Client: Which surface of the target, intestinal fatty acid-binding protein, does this minibinder cover?

The target sequence is: MAFDGNWKVDRSENYEKFMEQMGINIMKRKLGAHDNLKITIQQEGNKFTVKESSTFRNVEIIFMLGVNFEYSLADGTELSGTWNLEGNKLVGKFNRKDNGKELKAFREIVGDELIQTYIYEGVEAKRIFKRV

The starting binder is: SEEEQLAEETGLLLNAFSVIESLEEFLEFALGLVKSVMEDSEDSDSEKALVTRVAANYAIRNYGSEDAARQIYEQAAQ

Here is the predicted structure of the unmutated complex.
């Protein structure tokens, strides 16, 4: 499947501003900005298994397209929402449990890169991954 | 208080370092972190010193590398 593989973050765009907008404290933002995030994605039909390995933690997330699930960001922010496929793009719509505000996320393959986009309260950030 | 904040930050640093599997990865991460903190006007002198000291001590205690610790202090001096 198109997203399947082992991915390592290569670069980020506006990620510190996004973390600041999310209310993440400065030390966590500095650690996050230099994180060597790796993700393994495996899709089986509508089921995604995503393994995250980062400075903060190692976790496995399993979700079904269109089925609500809960997810904790590495800083501890709790989210509830869904991923869906819209064409060749994963579209994530989440709300923070602590304040109800919307966090949008996207995953898209462009060439040989995985582009992960976050949008929160008018701040857009990207993390760009390469296959490893 | 400042003391409580620095203790929390020490815990965050140690947790972050503990998931790194090799000296080479640790040093690359630590040098980049120190550089970022030293260049940021938001960080106090106490926080800058903390990051440098915790990273350098970690290099010695967990990897036995005084050379890595020296490089970390040299980065902080730039």
């Amino acid at each position: 499947m198109a997203f399947d593989g082992n991915w390592k973050v290569d670069r980020s765009e506006n990620y510190e501003k996004f973390m600041e907008q999310m209310g993440i404290n400065i030390m966590k933002r500095k650690l996050g900005a230099h994180d060597n995030l790796k993700i393994t994605i495996q899709q089986e039909g509508n089921k995604f298994t995503v393994k995250e390995s980062s400075t903060f933690r190692n976790v496995e997330i399993i979700f079904m397209l269109g089925v609500n699930f809960e997810y904790s960001l590495a800083d501890g922010t709790e989210l509830s929402g869904t991923w869906n496929l819209e064409g060749n793009k994963l579209v994530g719509k989440f709300n923070r449990k602590d304040n109800g505000k919307e966090l949008k996320a996207f995953r898209e393959i462009v060439g040989d890169e995985l582009i992960q986009t976050y949008i929160y309260e008018g701040v857009e950030a990207k993390r760009i991954f390469k296959r490893v | 208080s400042e003391e409580e904040q620095l203790a929390e930050e020490t815990g965050l640093l140690l947790n972050a370092f503990s998931v790194i599997e090799s000296l080479e990865e640790f040093l690359e991460f630590a040098l980049g972190l120190v550089k970022s903190v030293m260049e940021d006007s938001e960080d106090s002198d106490s926080e800058k010193a903390l990051v440098t000291r915790v990273a350098a001590n970690y290099a010695i205690r967990n990897y036995g590398s005084e050379d890595a610790a020296r490089q970390i202090y040299e980065q902080a001096a730039q």

Consultant: It covers a helical stretch and the neighbouring turn between two strands. Every structure and binding outcome here comes from computation, not experiment. Mutations are always in the binder, and each mutant is built on and compared with the template, the best design so far.

Client: Rate p.Leu12Arg as positive, negative or null for affinity.

Consultant: Strongly negative, by prediction. Leu12, in the binder's first helix, rests against target Met27 and Lys28, whereas the mutant cannot be placed reliably on the target. A positive charge probably suits neither the greasy methionine nor the positive lysine.

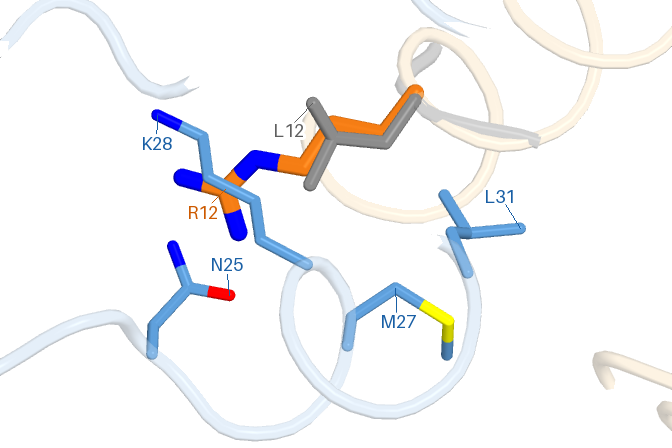
Mutation p.Leu12Arg is laid onto the template's pose, old side chain gray and new orange, with target Asn25, Met27, Lys28 and Leu31 in blue. These views use one predicted model apiece and draw its polar contacts as dashes; only those that persist from model to model count as bonds in the text.

Client: If we swap in p.Ser36Leu with p.Glu42Leu, does the binder hold on any differently?

Consultant: Yes, it is predicted to lose hold. Binder Ser36, in the second helix, grazes target Lys30 and His34, while binder Glu42, in a loop, contacts target Ile26 and forms a salt bridge with Arg29. The mutant's position is uncertain. Leucines may suit this charged area poorly, but neither can be blamed alone.

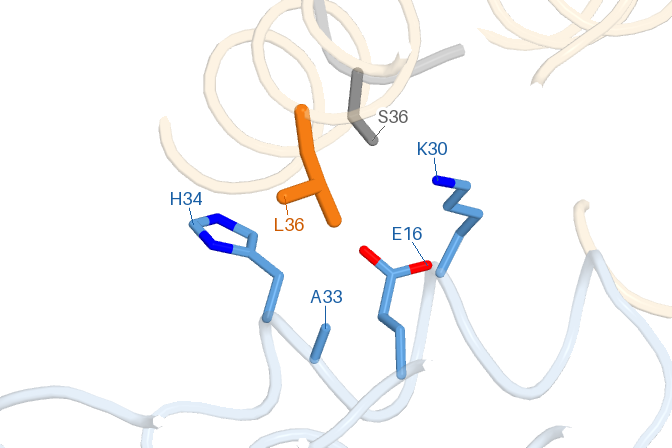
Mutation p.Ser36Leu is shown with target Glu16, Lys30, Ala33 and His34.

Client: We are deciding what to keep, so should p.Asn15His bind worse than the template?

Consultant: No, the prediction is about the same. Binder Asn15, in the first helix, only brushes target Thr55. Histidine makes a hydrogen bond to the backbone of target Phe56, which perhaps just repays the cost of displacing water.

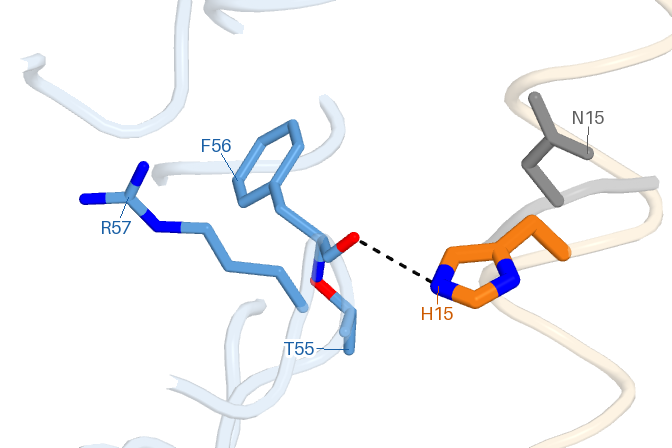
Mutation p.Asn15His appears beside target Thr55, Phe56 and Arg57.

Client: Is p.Val19Arg neutral for binding?

Consultant: No, it is predicted to be highly beneficial. Binder Val19, in the first helix, touches only target Thr55. Arginine lies along target Phe56 and Arg57 and hydrogen-bonds to Asn58, so its length and polar tip seem to engage surface that valine cannot reach. This mutant becomes the template.

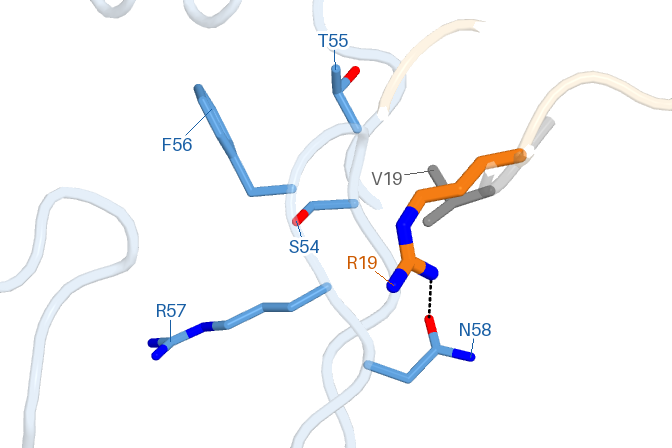
Mutation p.Val19Arg is shown with target Ser54 through Asn58.

Client: Would p.Glu9Val bind any differently from this template?

Consultant: Yes, more weakly in the prediction. At this first-helix position, glutamate and valine both contact target Met27. Elsewhere, binder Glu42 loses its salt bridge to target Arg29, but the local contacts do not explain the decline.

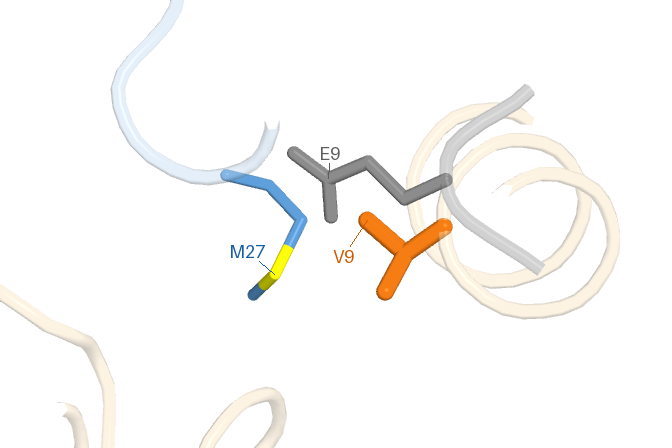
Mutation p.Glu9Val appears beside target Met27.

Client: What happens to binding with p.Glu8Trp and p.Glu9Val together?

Consultant: It is expected to go down. Binder Glu8 hardly reaches target Lys28, whereas tryptophan leans on both Asn25 and Lys28. Binder Val9 still meets target Met27, and the same salt bridge disappears. The added aromatic contact evidently fails to rescue the valine mutant.

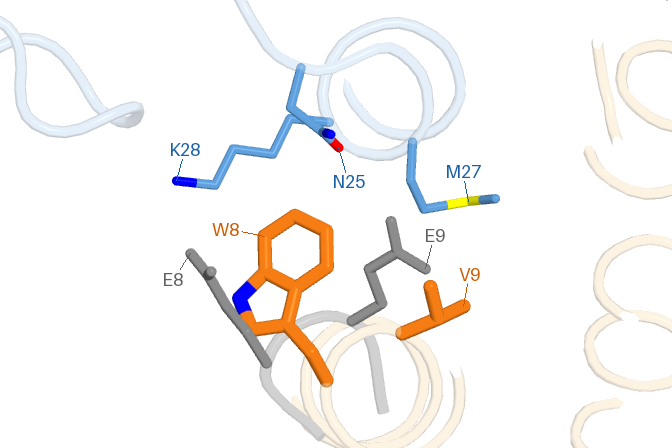
Mutations p.Glu8Trp and p.Glu9Val are shown with target Asn25, Met27 and Lys28.

Client: How would you rate p.Leu12Arg for affinity now that the template carries Arg19?

Consultant: The prediction is again strongly negative. Binder Leu12 sits against target Lys28 here, and the mutant has no dependable placement. The gain at binder position 19 apparently cannot offset a positive charge beside that lysine.

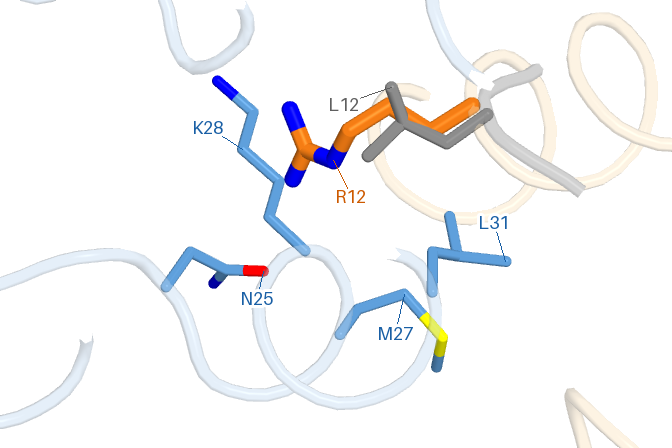
Mutation p.Leu12Arg appears with target Asn25, Met27, Lys28 and Leu31.

Client: If we swap in p.Glu8Tyr, does the grip change?

Consultant: Not really, as modelled. Binder Tyr8 replaces a glancing contact with a hydrogen bond to target Lys28. Such a bond at the rim probably competes with water and adds little.

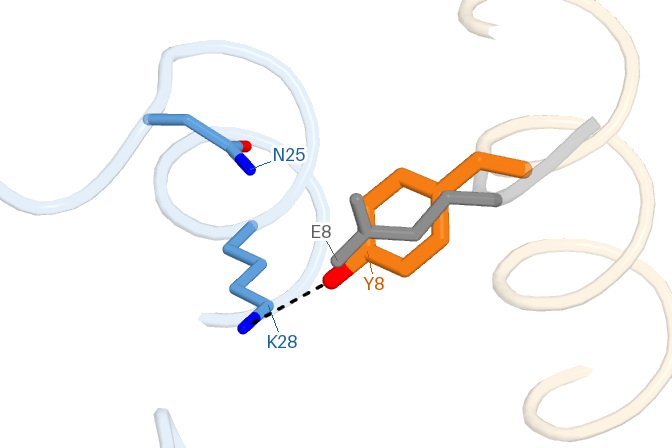
Mutation p.Glu8Tyr is shown beside target Asn25 and Lys28.

Client: Should we expect p.Glu9Tyr to bind worse than the template?

Consultant: No, it is predicted to bind better. Tyrosine keeps glutamate's contact with target Met27 and adds Ile26, while binder Glu8 gains a hydrogen bond to target Asn25. The ring plausibly covers more of this hydrophobic patch than glutamate or the short valine can. Tyr9 joins Arg19 in the template.

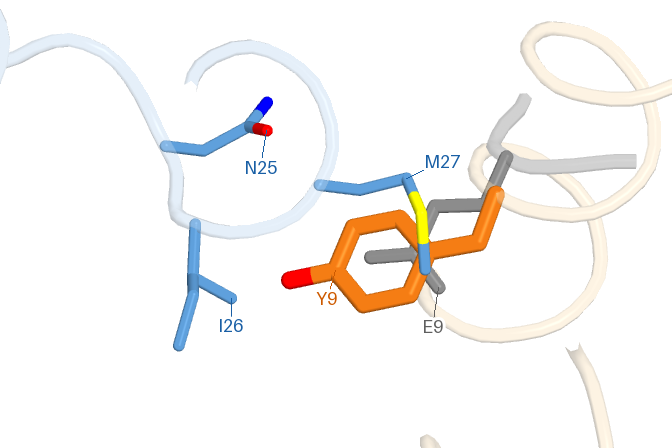
Mutation p.Glu9Tyr appears with target Asn25, Ile26 and Met27.

Client: Is combining p.Ser36Asp and p.Asp43Ala a neutral change?

Consultant: No, its computed effect is beneficial. Binder Ser36 rests on target His34; aspartate keeps that contact, hydrogen-bonds to the histidine and forms a salt bridge with target Lys30, despite the like charge of target Glu16 nearby. In the binder's loop, Ala43 gives up Asp43's bridge to that lysine and most of its contact with target Ile26. Binder Glu8 and Glu42 also lose contact with target Asn25 and Ile26, respectively. A helix may present the charge more steadily than a loop, but neither mutation earns the credit alone. Both enter the template.

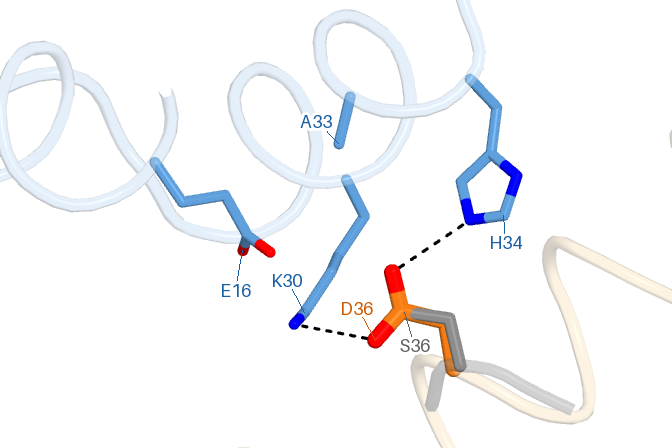
Mutation p.Ser36Asp is shown with target Glu16, Lys30, Ala33 and His34.

Client: Would p.Gly32Gln leave binding any different?

Consultant: No, essentially no different in the prediction. Binder Gly32, in the second helix, only skims target His34, and glutamine does no more despite its length.

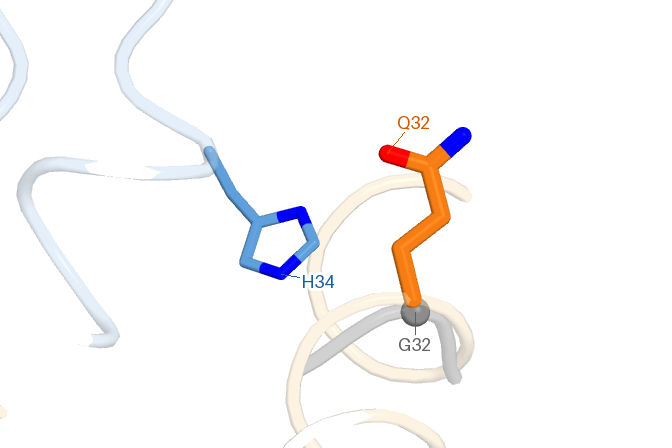
Mutation p.Gly32Gln appears beside target His34.

Client: What happens to binding in the p.Leu12Tyr mutant?

Consultant: It is expected to stay put. Tyrosine lies against target Met27 and Lys28 just as leucine does, which suggests that arginine's trouble here is charge more than bulk.

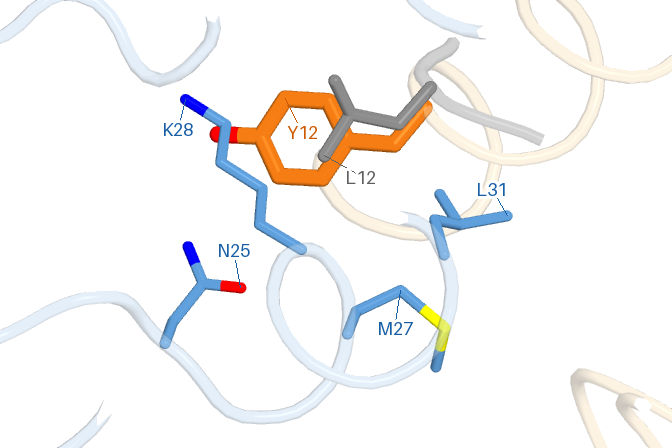
Mutation p.Leu12Tyr is shown with target Asn25, Met27, Lys28 and Leu31.

Client: Rate p.Leu12Lys with p.Asp40Glu for affinity.

Consultant: Strongly negative, as computed. Binder Lys12 loses leucine's contact with target Met27 and brings a like charge close to Lys28. In the binder's loop, Glu40 keeps aspartate's salt bridge to target Lys30 and adds contact with Ile26. Other contacts shift too, with binder Leu13 leaving target Met27. Given the arginine mutants, Lys12 is the likelier cause, though the pair does not isolate it.

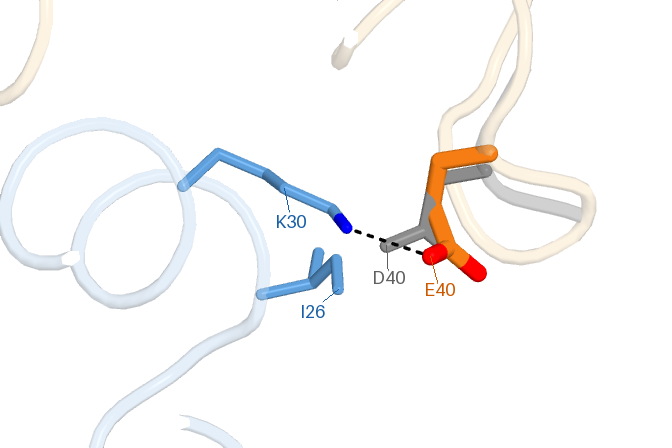
Mutation p.Asp40Glu appears with target Ile26 and Lys30.

Client: With p.Glu42Lys swapped in, does the binder hold on differently?

Consultant: Not really; the predicted hold is much as before. Binder Glu42 pairs with target Arg29 but sits near the negative Glu20. Lysine pairs with target Glu20 instead, seemingly an even trade.

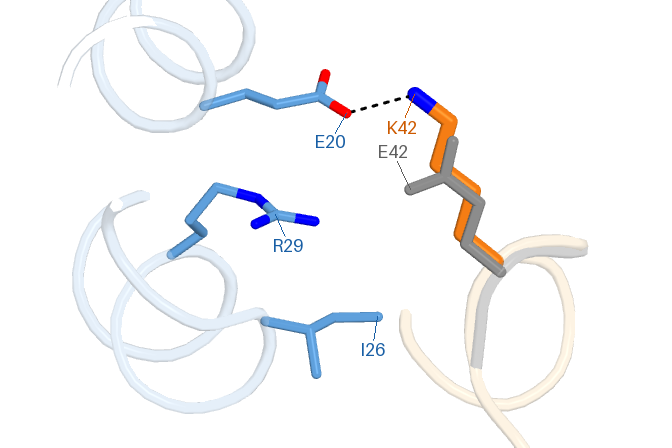
Mutation p.Glu42Lys is shown with target Glu20, Ile26 and Arg29.

Client: For our shortlist, should p.Arg19Tyr bind worse than the template?

Consultant: No, it is expected to bind about the same. Binder Arg19 now lies across target Thr55, Phe56 and Arg57, hydrogen-bonding to Asn58 and the backbone of Ser54 and Arg57. Tyrosine loses those bonds but covers the same turn, and binder Ala16 gains contact with target Leu31. Broad packing may make up for the bonds. The template keeps arginine.

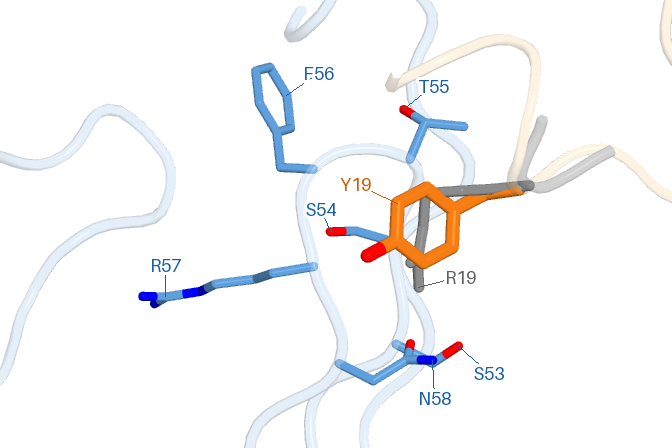
Mutation p.Arg19Tyr appears with target Ser53 through Asn58.

Client: Is p.Arg19Gln with p.Gly32Tyr neutral?

Consultant: No, it is predicted to be highly detrimental. Binder Gln19 loses arginine's packing and hydrogen bonds, merely brushing target Ser54 and Thr55, while binder Tyr32 settles against target His34, which glycine scarcely reaches. Uncovering the turn is a plausible cause, but the tyrosine could contribute.

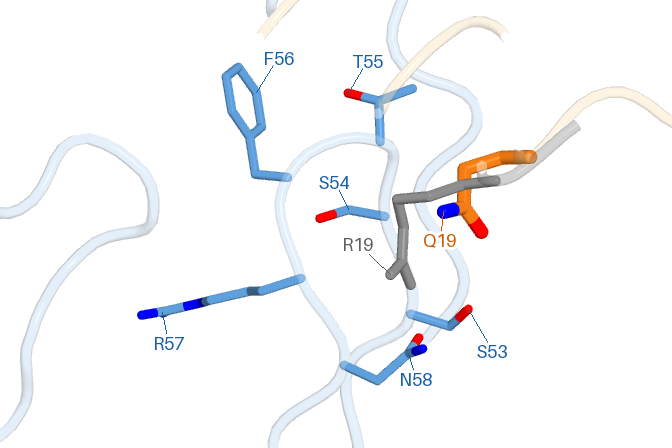
Mutation p.Arg19Gln is shown with target Ser53 through Asn58.

Client: Would p.Glu47Gln bind any differently from the template?

Consultant: No, the modelled binding is essentially unchanged. At this third-helix position, both side chains only graze target Ile26, so the charge seems to matter little.

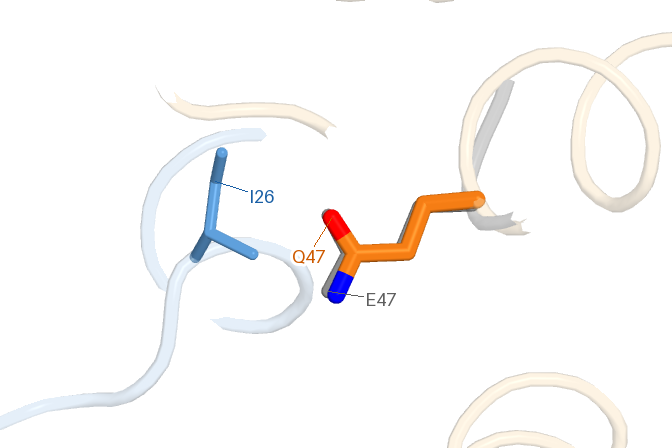
Mutation p.Glu47Gln appears beside target Ile26.

Client: What happens to binding with p.Glu42Pro?

Consultant: It is predicted to stay put. Proline gives up the salt bridge to target Arg29, removes the like charge near Glu20 and touches Ile26. Binder Glu8 also regains its hydrogen bond to target Asn25. That bridge looks dispensable in this template.

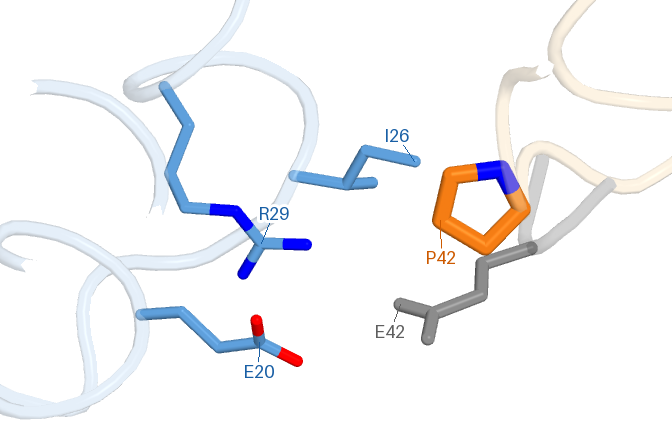
Mutation p.Glu42Pro is shown with target Glu20, Ile26 and Arg29.

Client: Is p.Asp40Ser positive, negative or null for affinity?

Consultant: Null, by prediction. Binder Asp40 forms a salt bridge with target Lys30, while serine makes only faint contact with Ile26 and Lys30. The loss may be cushioned because binder Asp36 already pairs with that lysine, and a negative charge near target Glu16 goes away.

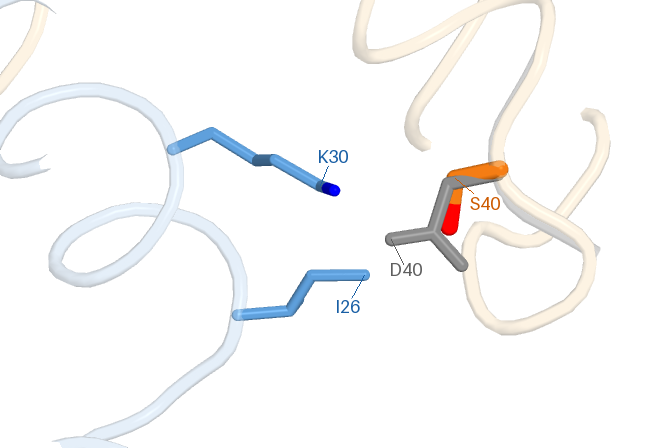
Mutation p.Asp40Ser appears with target Ile26 and Lys30.

Client: Which design comes out best overall?

Consultant: The template carrying p.Glu9Tyr, p.Val19Arg, p.Ser36Asp and p.Asp43Ala. It is predicted to bind far better than the starting binder, and its interface is modelled with confidence.

Its sequence is: SEEEQLAEYTGLLLNAFSRIESLEEFLEFALGLVKDVMEDSEASDSEKALVTRVAANYAIRNYGSEDAARQIYEQAAQ

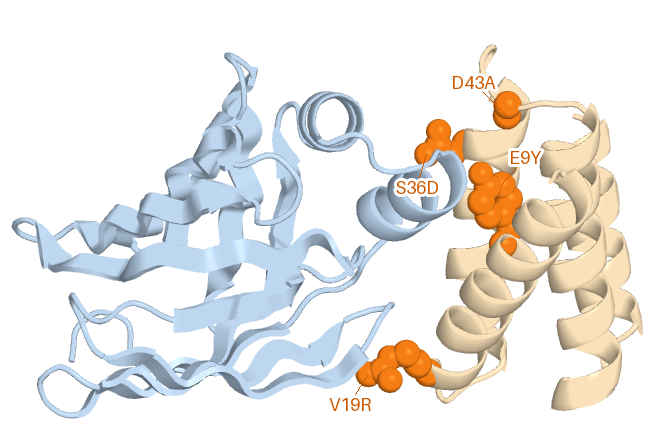
The whole final complex shows the target in pale blue and the binder in pale orange, with side chains that differ from the start as orange spheres.

Client: So what does this target want from a binder?

Consultant: The predictions favor a large side chain at binder position 19, arginine or tyrosine, spanning the target's Thr55 to Arg57 turn. Around target Ile26 and Met27 they favor hydrophobic cover: tyrosine at binder position 9 and leucine or tyrosine at 12, supported by binder Leu13 and Val51. Binder Phe29 and Leu33 cover target Leu31, though no mutant tests them. Aspartate at binder position 36, meeting target Lys30 and His34, is favored in company with alanine at 43.

Binder positions 8, 15, 32, 40, 42 and 47 tolerate the single mutations tried, and an extra hydrogen bond at the rim brings no clear predicted gain. The predictions argue against a positive charge at binder position 12, valine at 9, leucines at both 36 and 42, and glutamine at 19 paired with tyrosine at 32.